Side-chain requirements of a minibinder directed at an RraA family protein

A helix-borne phenylalanine lay at the centre of the site on the target, an RraA family protein from Bacillaceae, with hydrophobic residues beside it and charged ones at the rim. The binder was an 83-residue helical miniprotein. All structures were generated by modelling, and the effects on binding were predicted from them rather than measured.

Target sequence: MDNILENLSQLTTTSLSDALDITHNMNSNIKPLNPAHKVCGKAFTVDLPAGENKTLFEAINEAGEDDILVLSYKNETRYAFAGDFIIGLMQTLGIRGVVADGAVRDLHGVLDLNYPVFCLGTTMAAGKKNIPGTIKSTISCGGSIVRHGDYIVGDADGVIVIPQDKVNDVIQTASEKLEKDQIREERYGKDQESVRVYLNSVIN

Starting design: MELTPEERAELYEVAQEQIDRVEERIASGALDPESPVVRFLLRFLRARAAADAAGRPIPEDEYFEDPGEFIEMIRRLVRAIAR

Backbone model:
Amino acid sequence: MDNILENLSQLTTTSLSDALDITHNMNSNIKPLNPAHKVCGKAFTVDLPAGENKTLFEAINEAGEDDILVLSYKNETRYAFAGDFIIGLMQTLGIRGVVADGAVRDLHGVLDLNYPVFCLGTTMAAGKKNIPGTIKSTISCGGSIVRHGDYIVGDADGVIVIPQDKVNDVIQTASEKLEKDQIREERYGKDQESVRVYLNSVIN
Amino acid sequence: MELTPEERAELYEVAQEQIDRVEERIASGALDPESPVVRFLLRFLRARAAADAAGRPIPEDEYFEDPGEFIEMIRRLVRAIAR
């Protein structure tokens, strides 16, 4: 794991969001299937036609162990972008997780894998294999622009996209905010009088 | 992919070979049988073998152009869990 991914993995989406413009927060309806799941990695972008998943297999074959697959599925939720076989391939090959503006199927099988899947929900029909998409292109997912190689951080609150050229500044800003929050909690959060002092300091 | 009887027999033998390899590593303690990826892989390989023995396709056939691609994916998966 490179130093950037290690540093990002220690930060929450909430702290990272404070360091970025709001457009980097994916829409709130993209959620992990298991709220305990977290993901941190580099975007391997995949642009799929709605209801088609032919090119997803190409992406799985090419993605590496630092990658999170980020799929544009066009908010299609009647056809799944993946079931438990495809998710199992991702996990077995060491891909860190998947984020999609679409739905999965085979929910019990997917949950048994215990693998990070951030999506819009579940559905029943398999995706079609008629129309190819593209890999490594710039996409829209969850209302955010995602470039191949952008950093992706996900937790129970959602998914945030961090541009490569901003990641070091974002890490620094988010780390400083966490440090300040810890100092404030130590200084002011222990009893009613400390809380009162803090509230007076931010009002005035 | 559509399979000739000869190709189906080859896929059966490869699936069975890889099941045996995974089971040997479980027996030796090198792999955890409760691991989700180990369970996933065995379930998939056993479904492959059963379908080939019966001359039936599986849904995953649609992802591959030919049986060589499928065999390479199976072997890649088994190598990946052995690490």

That phenylalanine, target Phe85, met the binder's second and third helices, while target Phe57 met the third and fourth. Every edit was made in the binder, and each variant was built on and compared with the incumbent, the best design up to that point.

Relative to the starting design, p.Val37Leu with p.Phe40Tyr was predicted to strongly disfavor complex formation. In the second helix, Val37 had rested against target Gln91, and Phe40 against target Phe85, Gly88 and Leu113. The variant could not be placed reliably. A ring lying over a glycine approaches the backbone closely and may have no room for a hydroxyl, although the larger leucine could also have been responsible.

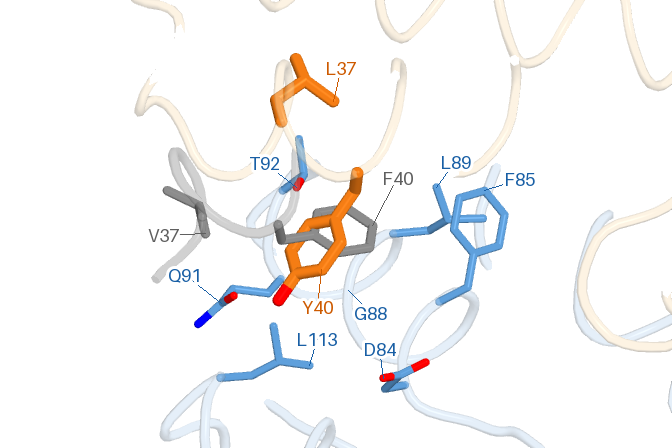
The p.Phe40Tyr and p.Val37Leu edits, with old side chains in gray, new ones in orange and target residues, including Phe85, Gly88, Gln91 and Leu113, in blue. In every panel, a dashed line is a polar contact in that particular model; the discussion ignores those that don't recur across predictions.

Upon p.Arg43Ala and p.Phe64Leu, the modelled complex formed far less readily. Arg43 of the second helix had made a salt bridge with target Asp84, and Phe64, in a loop, had touched target Phe57. No dependable arrangement emerged, plausibly because alanine cannot pair with a carboxylate and leucine lacks an aromatic face.

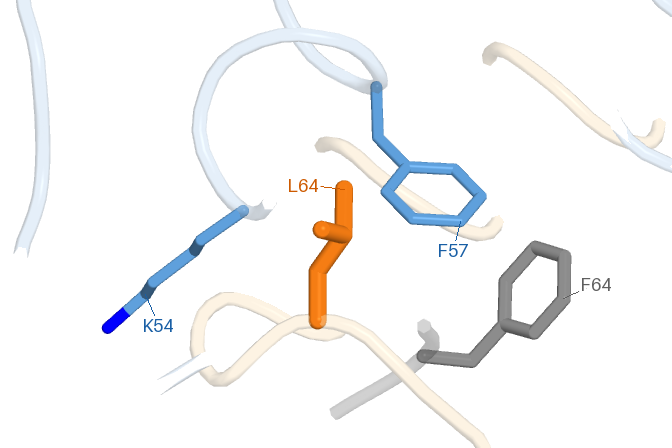
The p.Phe64Leu edit beside target Lys54 and Phe57.

Once p.Glu60Arg and p.Glu62Asp were introduced, the binder was expected to bind much more loosely. In the third helix, Glu60 had lain against target Phe85, and Glu62 had formed a salt bridge with target Lys129. The new contacts were uncertain, but a shorter acid and an added positive charge could each have weakened the attraction to that lysine.

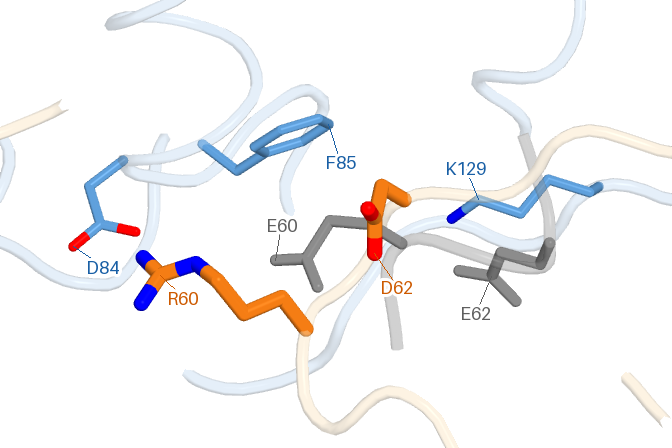
The p.Glu60Arg and p.Glu62Asp edits, overlaid on the incumbent's pose, with target Asp84, Phe85 and Lys129.

The pairing of p.Phe44Met with p.Leu77Ile was flagged for a large predicted loss of affinity. Phe44 of the second helix had contacted target Phe85, while Leu77 of the fourth had nestled among target Leu89, Thr92 and Leu93. The variant found no convincing position. Both replacements were hydrophobic, which suggested that shape mattered at one or both sites.

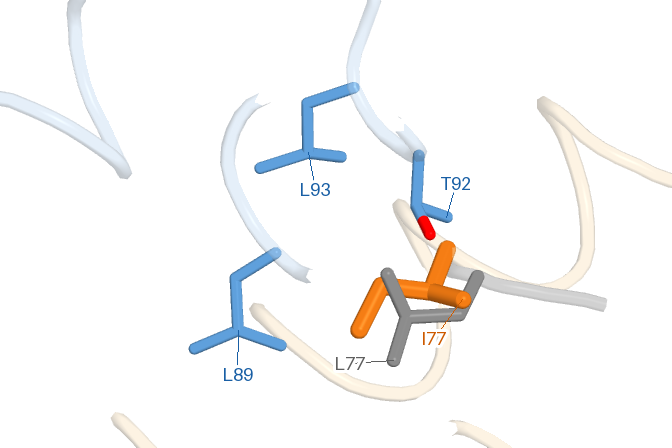
The p.Leu77Ile edit among target Leu89, Thr92 and Leu93.

According to the prediction, the variant with p.Tyr63Phe and p.Phe64Ala bound far worse than the incumbent. Tyr63, in the third helix, had reached target Phe57, Phe85, Ile86 and Lys129, with Phe64 also covering Phe57. The binding geometry was unresolved. Losing a whole ring was the larger chemical change, but its cost could not be separated from that of losing the hydroxyl.

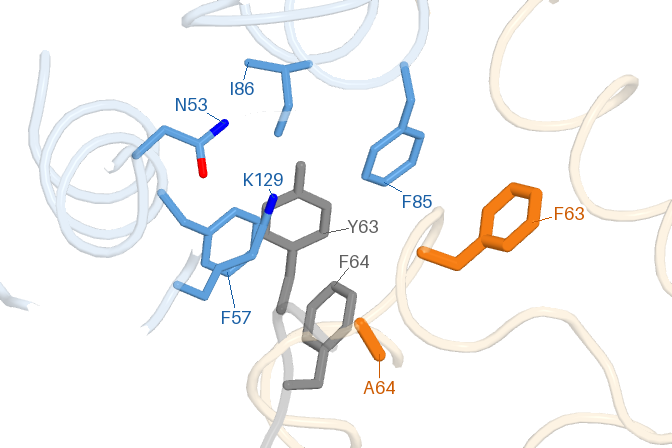
The p.Tyr63Phe and p.Phe64Ala edits, overlaid on the incumbent's pose, with target Phe57, Phe85, Ile86 and Lys129.

Probably, p.Val37Ile with p.Phe40Asn left the binder holding the target far less tightly, as computed. The former contacts, Val37 with target Gln91 and Phe40 with target Phe85, Gly88 and Leu113, gave way to an ill-defined interface. A small polar amide would cover that nonpolar patch poorly, though the isoleucine may have contributed.

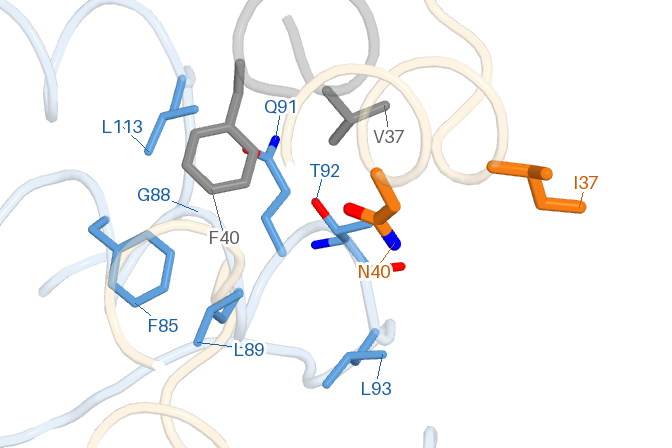
The p.Phe40Asn and p.Val37Ile edits, overlaid on the incumbent's pose, with target Phe85, Gly88, Gln91 and Leu113.

Relative to the incumbent, p.Glu62Trp with p.Phe64Gln seemed in the model to disfavor complex formation heavily. The edits removed the charge that had paired with target Lys129 and the ring that had met target Phe57. No trustworthy placement resulted, and either loss could have accounted for this.

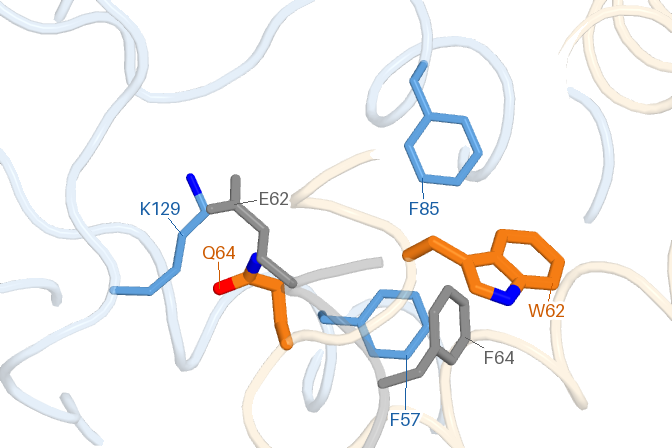
The p.Glu62Trp and p.Phe64Gln edits, overlaid on the incumbent's pose, with target Phe57, Phe85 and Lys129.

Upon p.Glu7Asp and p.Arg56Val, the complex was predicted to form far less readily. Neither Glu7, in the first helix, nor Arg56, in a loop, had touched the target consistently, yet the variant could not be positioned with any certainty. The contacts did not explain this result.

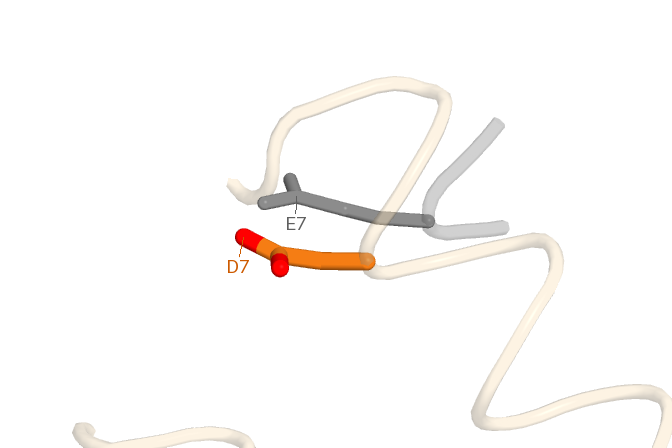
The p.Glu7Asp edit, overlaid on the incumbent's pose, with no target residue near enough to draw.

With p.Phe40Met and p.Met73Ala in place, the binder was computed to bind much more loosely. Phe40 had spanned target Phe85, Gly88 and Leu113, and Met73 of the fourth helix had leaned on target Phe57. What replaced these contacts was unclear. A flexible chain instead of a ring, and a methyl group instead of a long side chain, probably offered less hydrophobic cover.

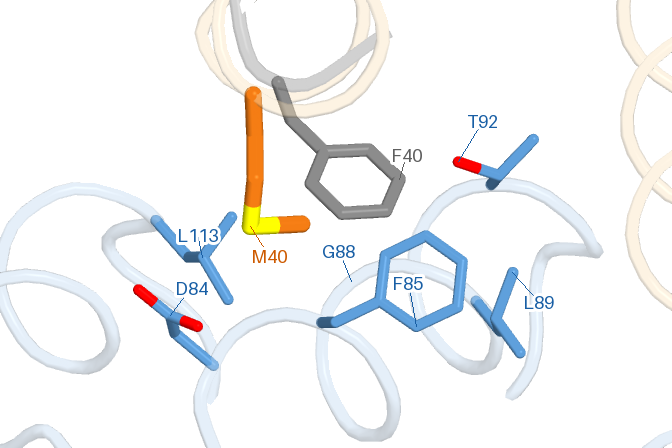
The p.Phe40Met edit near target Phe85, Gly88 and Leu113.

The combination of p.Glu60Arg and p.Tyr63Glu was flagged for a steep drop in predicted affinity. Both binder positions had contacted target Phe85, and Tyr63 had also met target Phe57, Ile86 and Lys129. The model settled on no clear complex. Burying a carboxylate in that largely nonpolar setting would be costly, and the arginine had already appeared in an unfavorable variant.

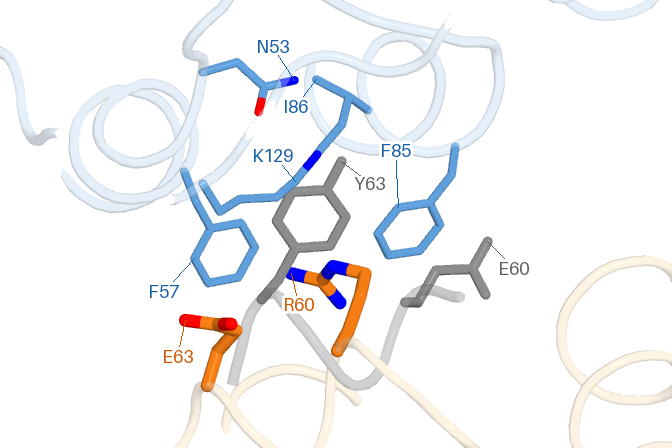
The p.Tyr63Glu and p.Glu60Arg edits, overlaid on the incumbent's pose, with target Phe57, Phe85, Ile86 and Lys129.

According to the prediction, the variant with p.Asp66Ser and p.Ala82Glu bound better than the incumbent, and both edits were carried forward. Neither position 66, in a loop, nor position 82, in the fourth helix, made steady contact before or after. Binder Arg83, however, gained a salt bridge with target Glu65. An indirect adjustment of the helix end was possible, but neither edit could be credited alone.

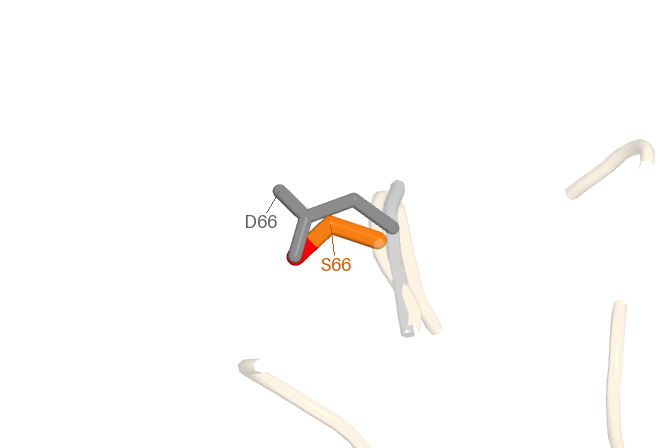
The p.Asp66Ser edit, with no target residue near enough to draw.

Probably, p.Glu60Asp with p.Arg75Tyr left the modelled binder attached less tightly than the new incumbent. Asp60 still touched target Phe85, position 75 in the fourth helix stayed out of steady contact, and binder Tyr63 gained a hydrogen bond to target Asn53. These contacts gave no clear reason for the decline, and the added bond did not prevent it.

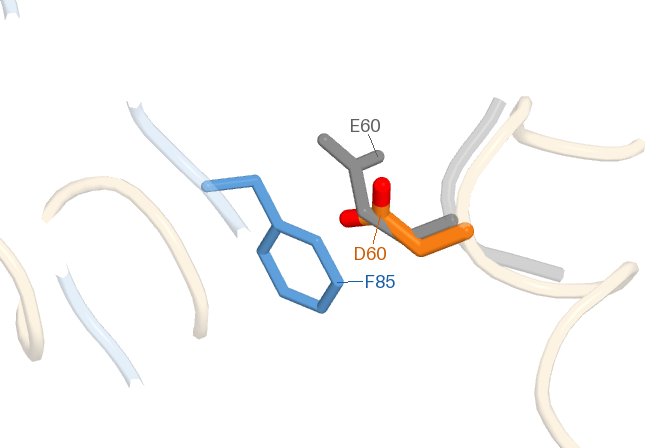
The p.Glu60Asp edit beside target Phe85.

Relative to the incumbent, p.Glu60Tyr with p.Met73Arg was predicted to disfavor complex formation sharply. Glu60 and Met73 had flanked target Phe85 and Phe57, respectively, whereas the variant had no well-defined orientation. A charged group against Phe57 may have been unsuitable, as may a bulky ring in place of the acid.

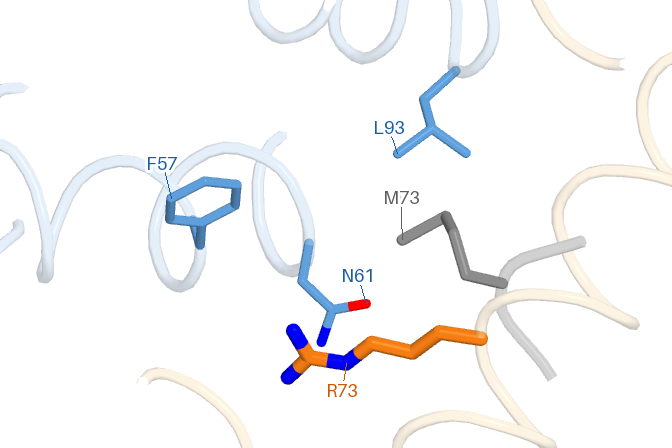
The p.Met73Arg edit near target Phe57, Asn61 and Leu93.

Upon p.Ala47Lys and p.Pro67Ala, the computed complex formed more readily, and this variant became the incumbent. Position 47 in the second helix and position 67 in the fourth lacked steady target contacts with either side chain. Altered helix geometry or surface charge might have helped, but the contacts themselves offered no explanation.

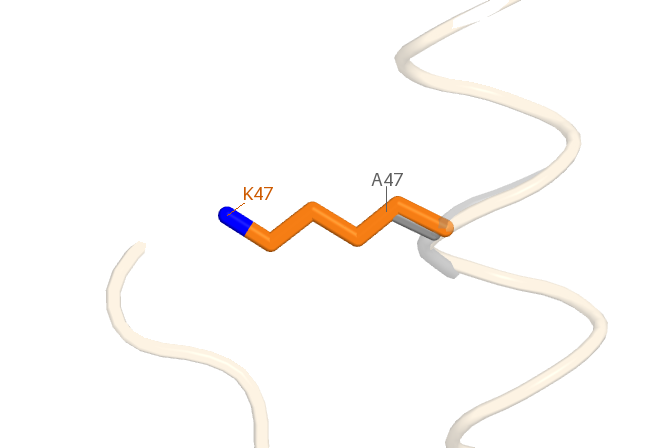
The p.Ala47Lys edit, with no target residue near enough to draw.

Once p.Glu60Asp and the reversion p.Ser66Asp were made, the binder was expected to bind more loosely. Position 60 kept its contact with target Phe85, and position 66 still had no steady partner. Both variants carrying Asp60 had now declined, hinting that the longer glutamate fitted better, although the loss of Ser66 could equally have mattered here.

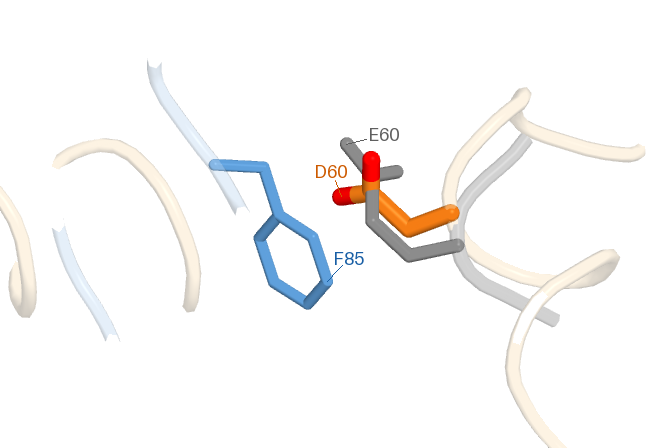
The p.Glu60Asp edit next to target Phe85.

The variant with p.Phe44Tyr and p.Phe64Trp was flagged for a large loss of computed affinity. Tyr44 retained the contact with target Phe85, and Trp64 extended beyond target Phe57 to Phe85 and Leu89. Broader contact was therefore not sufficient. The indole may have crowded the aromatic cluster, or the hydroxyl may have been buried without a partner.

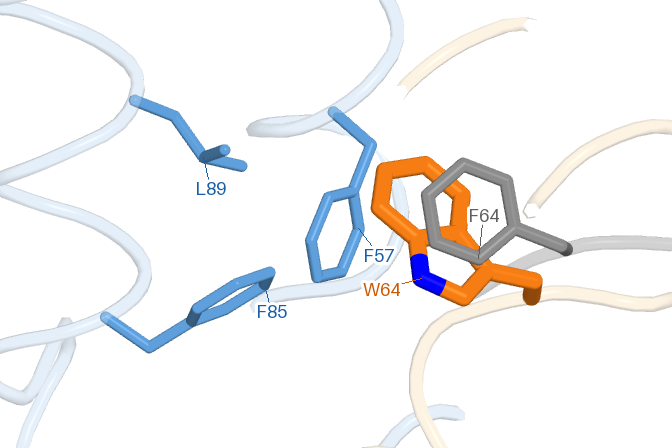
The p.Phe64Trp edit among target Phe57, Phe85 and Leu89.

Probably, p.Arg56Val with p.Phe70Glu left the binder far less tightly bound in the model. Neither position contacted the target steadily before or after, yet binder Glu60, Tyr63 and Met73 lost their respective contacts with target Phe85, Ile86 and Phe57. A new salt bridge from binder Glu65 to target Lys54 did not compensate. Phe70, in the fourth helix, may have braced the binding face from within, although Val56 had also figured in an earlier large loss.

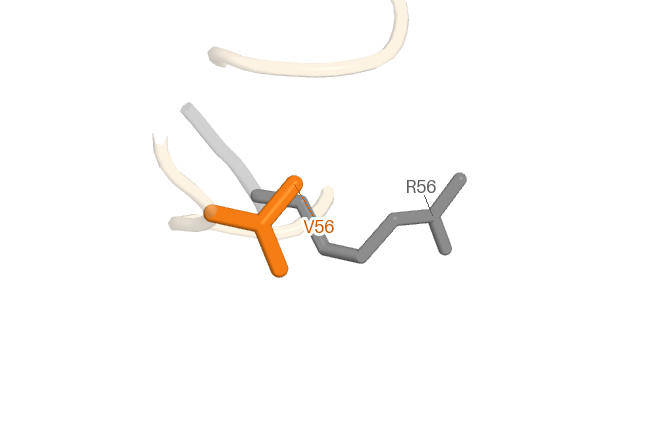
The p.Arg56Val edit, with no target residue near enough to draw.

The best design overall carried p.Ala47Lys, p.Asp66Ser, p.Pro67Ala and p.Ala82Glu, and was predicted to bind far better than the starting design.

Final design: MELTPEERAELYEVAQEQIDRVEERIASGALDPESPVVRFLLRFLRKRAAADAAGRPIPEDEYFESAGEFIEMIRRLVRAIER

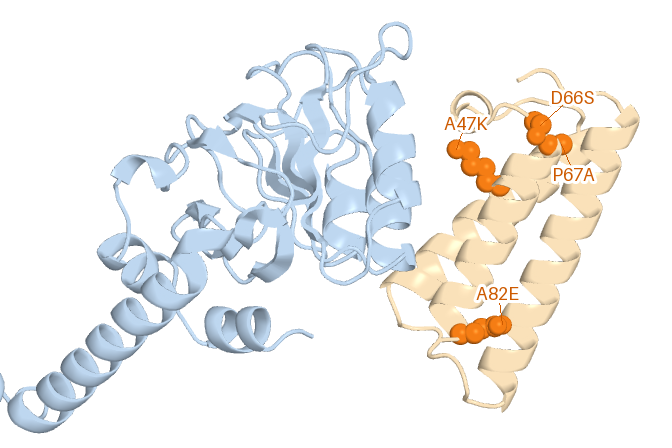
The whole final complex, with the target in pale blue, the binder in pale orange and side chains that differ from the start as orange spheres.

The final interface was modelled with confidence and closely resembled the original. Binder Val37 now also reached target Thr92, and binder Glu62 touched target Lys129 without a salt bridge. The bridge from binder Arg83 was no longer evident. Because edits always came in pairs, the needs of individual positions remained inferences.

The predictions favored an aromatic core on the binder: Phe40 and Phe44 against target Phe85, Tyr63 between target Phe85 and Phe57, and Phe64, assisted by Met73, against target Phe57. Around it, the favored designs kept nonpolar Pro36, Val37, Leu77 and Ala80 on the target surface running from Leu113 to Leu93. At the rim they kept glutamates at 60 and 62, Arg43 paired with target Asp84, and Arg76 hydrogen-bonded to target Asn61. The predictions disfavored variants that shrank, enlarged or added charge to the core, as well as those with Val56 or Glu70 outside the contact surface. They favored leaving the contacting side chains intact and making selected changes around them.